The target was an LXG domain-containing protein from Paenibacillus.

Target sequence: MFGLSRANNDVKSLEAAQELLSALETLKGRLNTAFKDRVIDTGYYQSVRADTHSIEQTLRTFALHHERSYNRSVGFVERMQQQQPKGMLSK

Starting binder sequence: MSKDEKYLKRLKKELKLLIEAKDLTKELKKRVKKNKDFIESNGGDDPEDLAAQLQKIIDLLDKMIKFLKKAIKEVEEEIDDEDDKKKKKKKKD

Structure prediction before any mutation:
Amino acid sequence: MFGLSRANNDVKSLEAAQELLSALETLKGRLNTAFKDRVIDTGYYQSVRADTHSIEQTLRTFALHHERSYNRSVGFVERMQQQQPKGMLSK
Amino acid sequence: MSKDEKYLKRLKKELKLLIEAKDLTKELKKRVKKNKDFIESNGGDDPEDLAAQLQKIIDLLDKMIKFLKKAIKEVEEEIDDEDDKKKKKKKKD
């Protein structure tokens, strides 16, 4: 069923996206520390940081879509539950 | 374009984006592993710890890609079922 199955997939996708974003924040922290400590040069720092940012933006867009999808699925299920008792009785 | 067809198109765009993110993360892992100074700067902990974190990201992206491919297949089947239903309804008219 669209509402419940889609909402469950959205929750799993959102949880996975949050784990990925958290892991990327850890990577950025280590990258910043290495740059601050002068262990890596500016070119390497900027290149790795740009790629990390691109991955983050992709994941944030992905998460936003699933959050919107989840909210629609929950709203649809609530409307069906209110209509379904009425609709099933009036069949 | 139907609601489900628009959703399917969006899911396919998301799949492409996740595959690109996975490819970028694989390249990051390679560049990180090649930079001994960066690896060693992580407090003297095992240099593979940072590469292991990136591999964990790759594995999670694979999991998300698998979920998305499954969702795409389910939506495609629902669209096919809707088309069959419309053909039956059109015949009855």
């Amino acid at each position: 069923m669209f509402g419940l199955s889609r909402a469950n997939n959205d929750v799993k996708s959102l949880e996975a996206a949050q784990e990925l974003l958290s892991a990327l924040e850890t990577l950025k922290g280590r990258l910043n520390t290495a740059f601050k400590d002068r262990v890596i040069d500016t070119g390497y720092y900027q290149s790795v940081r740009a790629d990390t940012h691109s991955i983050e933006q992709t994941l944030r867009t992905f998460a936003l879509h699933h959050e919107r999808s989840y909210n629609r699925s929950v709203g649809f299920v609530e409307r069906m539950q209110q209509q379904q008792p009425k609709g099933m009785l009036s069949k | 374009m139907s609601k489900d067809e628009k959703y399917l198109k969006r899911l396919k765009k998301e799949l492409k984006l996740l595959i690109e993110a996975k490819d970028l993360t694989k390249e990051l892992k390679k560049r990180v592993k090649k930079n001994k100074d960066f690896i060693e700067s992580n407090g003297g902990d095992d240099p593979e710890d940072l590469a292991a974190q990136l591999q964990k990201i790759i594995d999670l992206l694979d999991k998300m890609i698998k979920f998305l491919k499954k969702a795409i297949k389910e939506v495609e089947e629902e669209i096919d079922d809707e088309d069959d239903k419309k053909k039956k309804k059109k015949k009855k008219d």

All structures and binding effects described here were computed, and none was measured.

The first candidate combined the binder edits p.Glu14Ile, p.Glu78Gln and p.Glu82Asp. Glu14, in the first helix, lay against target Phe62 and His65 and hydrogen-bonded to His65 and His66. Glu78 touched target Phe2, while Glu82 had no lasting partner. Predicted binding was reduced, and no reliable pose emerged. Isoleucine cannot make glutamate's hydrogen bonds, which may have been the main cost.

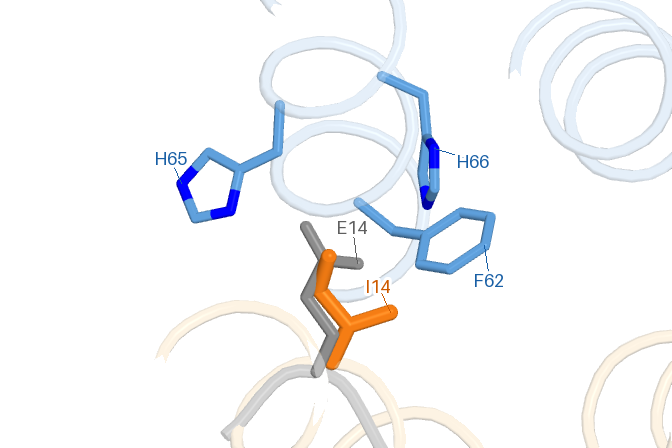
The p.Glu14Ile edit, overlaid on the earlier pose, has the old side chain in gray, the new in orange and target Phe62, His65 and His66 in blue. Here and below, any dashes link polar atoms that lie close in one sampled model; some don't hold up in repeat predictions, and the text doesn't count them.

Next came p.Leu11Phe with p.Glu14Leu, replacing a leucine that grazed target His66 and the same histidine-bonding glutamate. This candidate was inferior to the starting design by the score and could not be placed with confidence. Again a hydrophobic side chain faced the histidines, though the added bulk at position 11 could also have mattered.

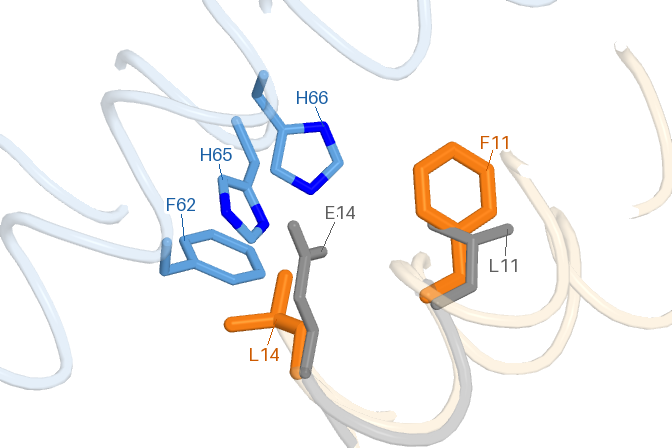
The p.Glu14Leu and p.Leu11Phe edits are overlaid on the earlier pose near target Phe62, His65 and His66.

Three edits to the first helix followed: p.Tyr7Glu, p.Leu17Gly and p.Phe38Tyr. Tyr7 had rested on target Arg6, Leu17 on Thr58, and Phe38 among Leu31, Ala34, Ile40 and Tyr44. The candidate was predicted to bind more weakly, with an uncertain pose. Glycine tends to destabilize helices, and a new hydroxyl may have suited the largely nonpolar patch around position 38 poorly.

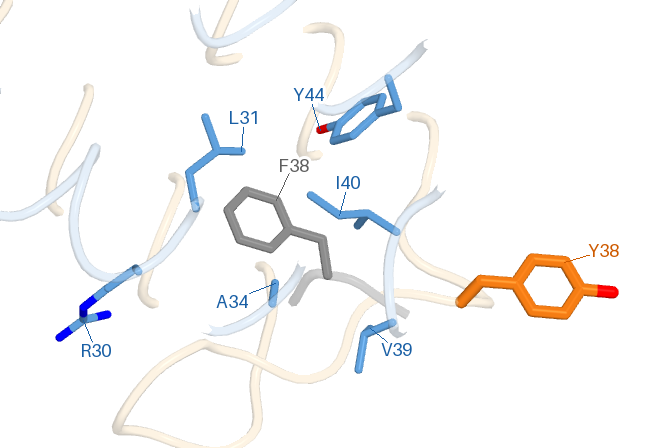
The p.Phe38Tyr edit is overlaid on the earlier pose among target Leu31, Ala34, Ile40 and Tyr44.

With p.Tyr7Asp and p.Asp37Phe, the binder exchanged the ring against target Arg6 and the aspartate against target Val39. Predicted binding fell, and no dependable pose was found. An acid beside arginine looks attractive, but perhaps the ring's broad surface mattered more than charge.

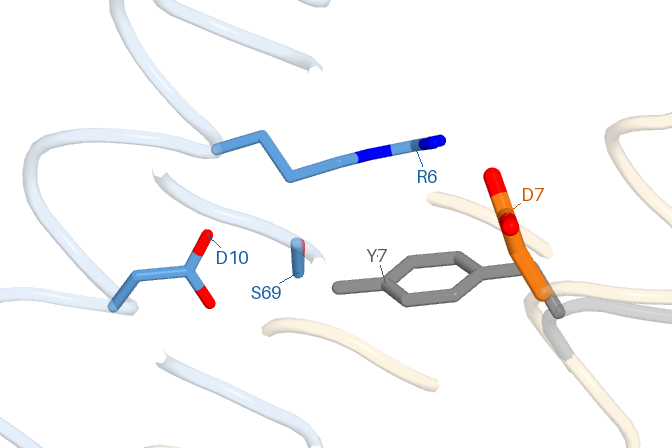
The p.Tyr7Asp edit is overlaid on the earlier pose beside target Arg6, Asp10 and Ser69.

The single edit p.Leu50Tyr changed a leucine early in the second helix that leaned on target Arg30. By the score it was inferior, and the complex lost its well-defined arrangement. The rigid ring was probably too bulky for this spot.

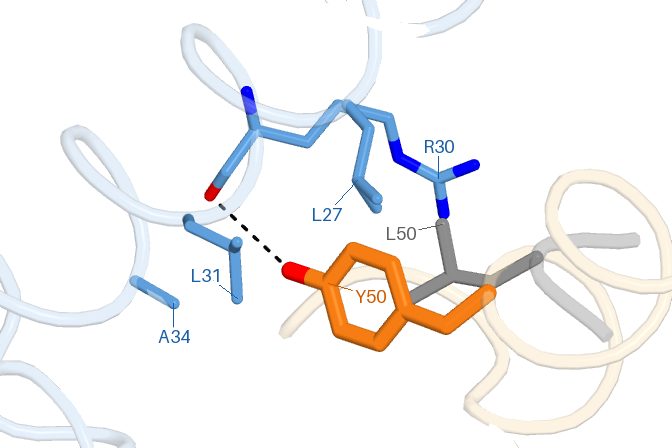
The p.Leu50Tyr edit is shown with target Leu27, Arg30, Leu31 and Ala34.

Farther along that helix, p.Phe67Gln replaced a ring lying against target Lys12. Predicted binding improved, and this candidate became the running best. Gln67 only brushed target Lys12 and Ala16. Elsewhere, binder Ala21 met target Ile55, and binder Glu14 stopped packing against target His65. These contacts did not explain the gain, although an amide may suit the polar surroundings better.

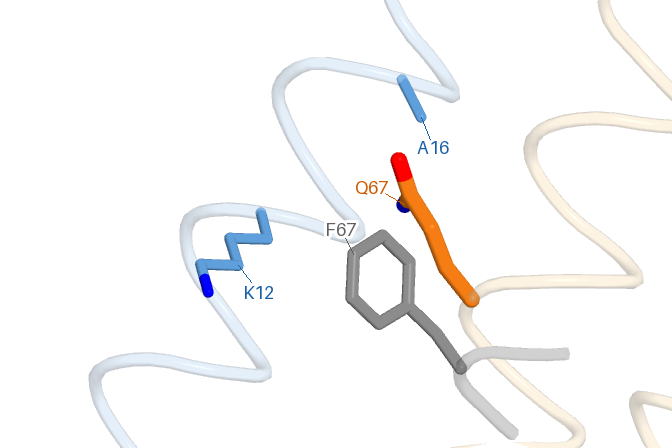
The p.Phe67Gln edit is shown beside target Lys12 and Ala16.

On that background came p.Leu50Met and p.Ala71Ser. Leu50 now touched target Arg30 and Leu31, while Ala71 skimmed Asn9. The candidate was predicted to bind more tightly, and both edits were kept. Met50 additionally reached target Leu27, Ser71 stayed marginal, and binder Val32 lost a backbone hydrogen bond to target Tyr44. Flexible methionine plausibly fitted where tyrosine had not, though its effect was not separated from the serine's.

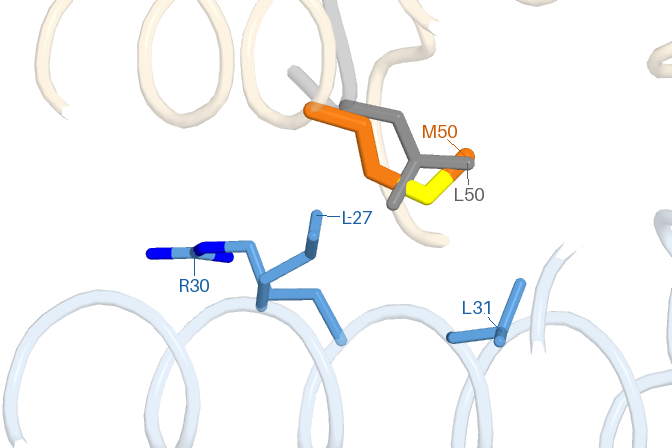
The p.Leu50Met edit is shown with target Leu27, Arg30 and Leu31.

The next candidate carried p.Tyr7Phe, p.Leu18Phe and p.Leu60Lys, at positions contacting target Arg6, Phe62, and Glu19 with Leu20, respectively. Predicted binding was greatly reduced, leaving no trustworthy pose. Lysine might have paired with target Glu19, but it also put a charge beside Leu20, and the larger residue at position 18 may have crowded target Phe62.

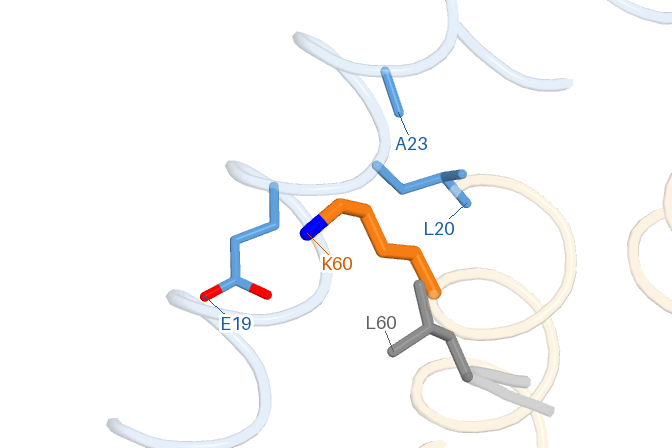
The p.Leu60Lys edit is shown near target Glu19, Leu20 and Ala23.

Then p.Leu11Asp, p.Glu14Ile and p.Ala21Asn were combined. Leu11 and Ala21 lightly touched target His66 and Ile55, respectively, and Glu14 still hydrogen-bonded to both target histidines. The result was far inferior to the running best by the score, with no settled placement. Losing the glutamate's bonds was again a likely contributor.

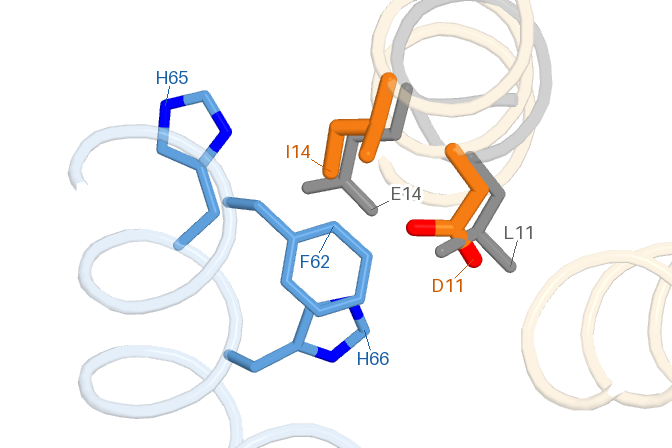
The p.Glu14Ile and p.Leu11Asp edits are overlaid on the earlier pose near target Phe62, His65 and His66.

Alone, p.Ala21Gln lengthened the small side chain that just reached target Ile55. Predicted binding improved greatly, giving a new running best. Gln21 lay against target Ile55 and Thr58 and hydrogen-bonded to Thr58, apparently filling space that alanine had left open. Hydrogen bonds also appeared from binder Tyr7, Asp49 and Gln67 to target Asp10, Arg30 and Asn9, respectively, while binder Leu24 left target Asp51. The whole binder may have seated better.

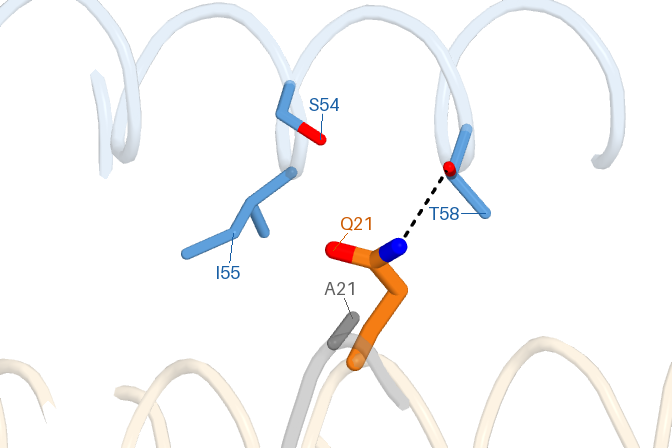
The p.Ala21Gln edit is shown with target Ser54, Ile55 and Thr58.

In the following candidate, p.Leu11Arg altered the slight contact with target His66, and p.Arg31Lys replaced an arginine that hydrogen-bonded to target Ser47 and formed a salt bridge with Asp51. It was predicted to bind much more weakly. Yet Lys31 kept both interactions and Arg11 settled against target His66. Binder Tyr7 lost its bond to target Asp10, but that hardly accounted for so large a drop.

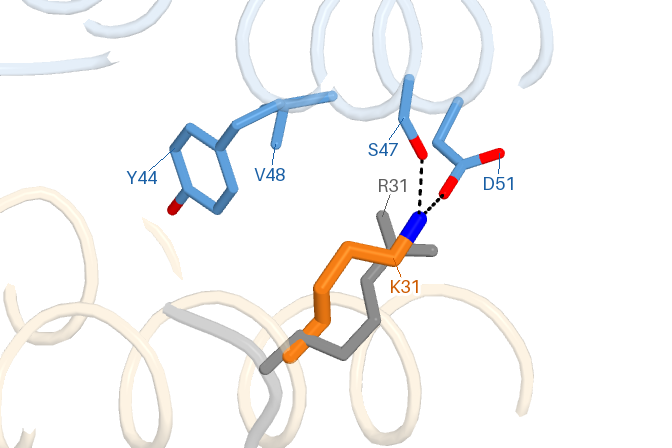
The p.Arg31Lys edit is shown with target Tyr44, Ser47, Val48 and Asp51.

Another set comprised p.Glu14Asp, p.Leu28Tyr and p.Asn42Lys. Glu14 touched target Phe62 and bonded to His66, Leu28 sat against target Val48 and Asp51, and Asn42 had no consistent contact. Predicted binding dropped sharply, and the pose became unreliable. Aspartate keeps the charge but may have been too short, while tyrosine may have overfilled the leucine's site.

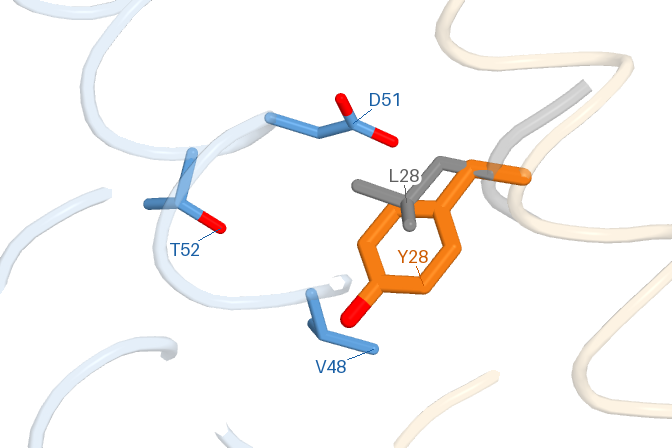
The p.Leu28Tyr edit is overlaid on the earlier pose beside target Val48, Asp51 and Thr52.

The edit p.Tyr7Phe returned, now with p.Leu61Phe and p.Leu68Thr. Tyr7 lay on target Arg6 and bonded to Asp10, Leu61 touched target Leu20, and Leu68 touched target Phe62. This candidate was superior by the score, and all three edits entered the running best.

Phe7 retained target Arg6 without the hydrogen bond, Thr68 made no stable contact, and Phe61 spanned target Leu20, Ile55 and Leu59. Binder Leu17 gained target Phe62, while binder Ile57 lost target Leu20 and binder Gln21 lost both Ile55 and its bond to Thr58. Fuller hydrophobic packing by Phe61 plausibly outweighed the losses, though it was never tested alone.

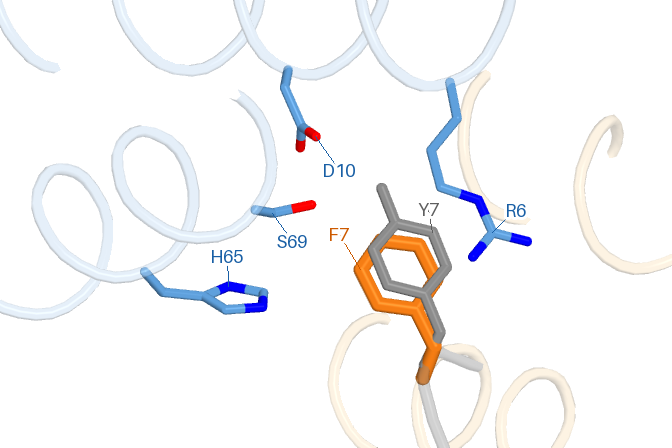
The p.Tyr7Phe edit is shown with target Arg6, Asp10, His65 and Ser69.

Next, p.Leu18Phe was paired with p.Met64Ile. Both old residues contacted target Phe62, and Met64 also covered Ala16, Ala17 and Leu20. Predicted binding was reduced. Phe18 added target Thr58 and Leu59, and binder Phe7 reached target His65, His66 and Ser69. However, Ile64 lost target Leu20, binder Leu17 left target Phe62, and binder Glu14 parted from target His66. The larger ring may have displaced the first helix.

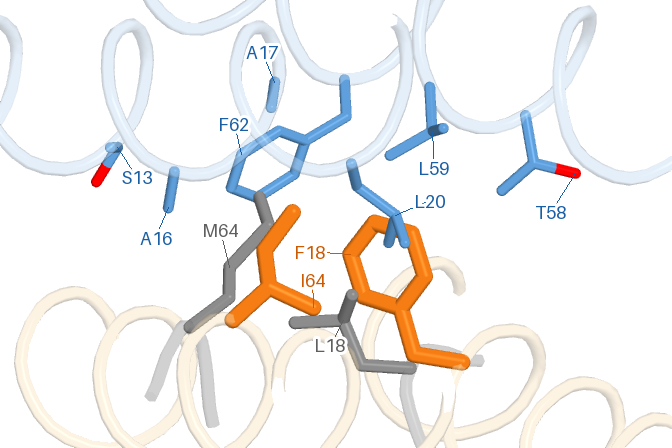
The p.Met64Ile and p.Leu18Phe edits are shown with target Ala16, Ala17, Leu20, Thr58, Leu59 and Phe62.

A further candidate joined p.Arg10Asn, p.Glu14Asp and p.Leu60Lys. Arg10 had lain on target His65, Glu14 on Phe62 and His66, and Leu60 on Glu19 and Leu20. It was predicted to bind far more weakly and had no convincing pose. Shorter side chains facing the histidines and a charge beside target Leu20 were both plausible causes.

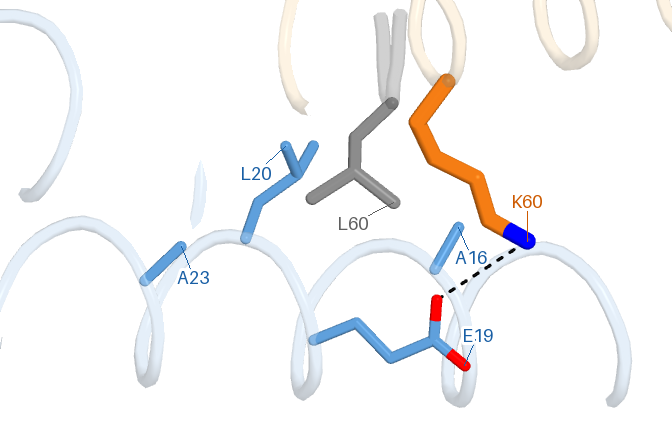
The p.Leu60Lys edit is shown with target Ala16, Glu19, Leu20 and Ala23.

By itself, p.Met64Ile changed the methionine covering target Ala16, Ala17, Leu20 and Phe62. Predicted binding was essentially unchanged, so the running best stood. Ile64 kept those partners. Binder Glu14 shifted from target His66 to His65, which binder Phe7 also reached, and binder Leu17 left target Phe62. This tolerance implicated p.Leu18Phe, alone or in combination, in the earlier pair's decline.

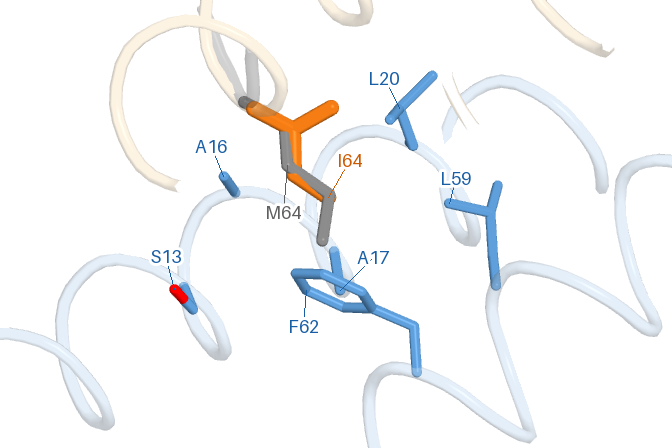
The p.Met64Ile edit is shown with target Ala16, Ala17, Leu20 and Phe62.

The best design overall carried p.Tyr7Phe, p.Ala21Gln, p.Leu50Met, p.Leu61Phe, p.Phe67Gln, p.Leu68Thr and p.Ala71Ser. It had a confidently modelled interface and was predicted to bind much more tightly than the starting design.

Final binder sequence: MSKDEKFLKRLKKELKLLIEQKDLTKELKKRVKKNKDFIESNGGDDPEDMAAQLQKIIDLFDKMIKQTKKSIKEVEEEIDDEDDKKKKKKKKD

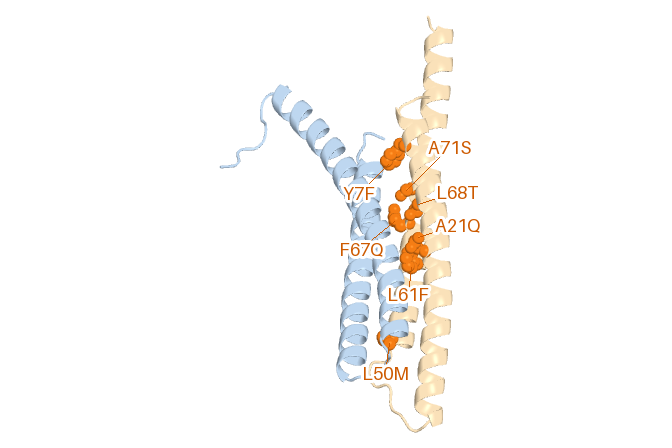
The final complex has the target in pale blue and the binder in pale orange, with side chains that differ from the start as orange spheres.

The predictions favored a hydrophobic center, with binder Met50, Leu54 and Ile57 on target Leu27, Leu60 and Phe61 on target Leu20, and Leu17, Leu18 and methionine or isoleucine at position 64 on target Phe62. Around it they favored long polar side chains: binder Glu14 at the target histidines, Gln21 by target Thr58, and Gln67 by target Asn9 and Lys12. The best design also kept an aromatic ring at position 7 against target Arg6, and binder Arg31 paired with target Asp51.

They disfavored tyrosine at binder position 50 and probably phenylalanine at 18. Every candidate that replaced Glu14, put an acid at 7 or put lysine at 60 also fared worse, although those edits always came with others. Extra bulk accompanied predicted gains at positions 21 and 61, but additional contacts alone did not ensure a better prediction.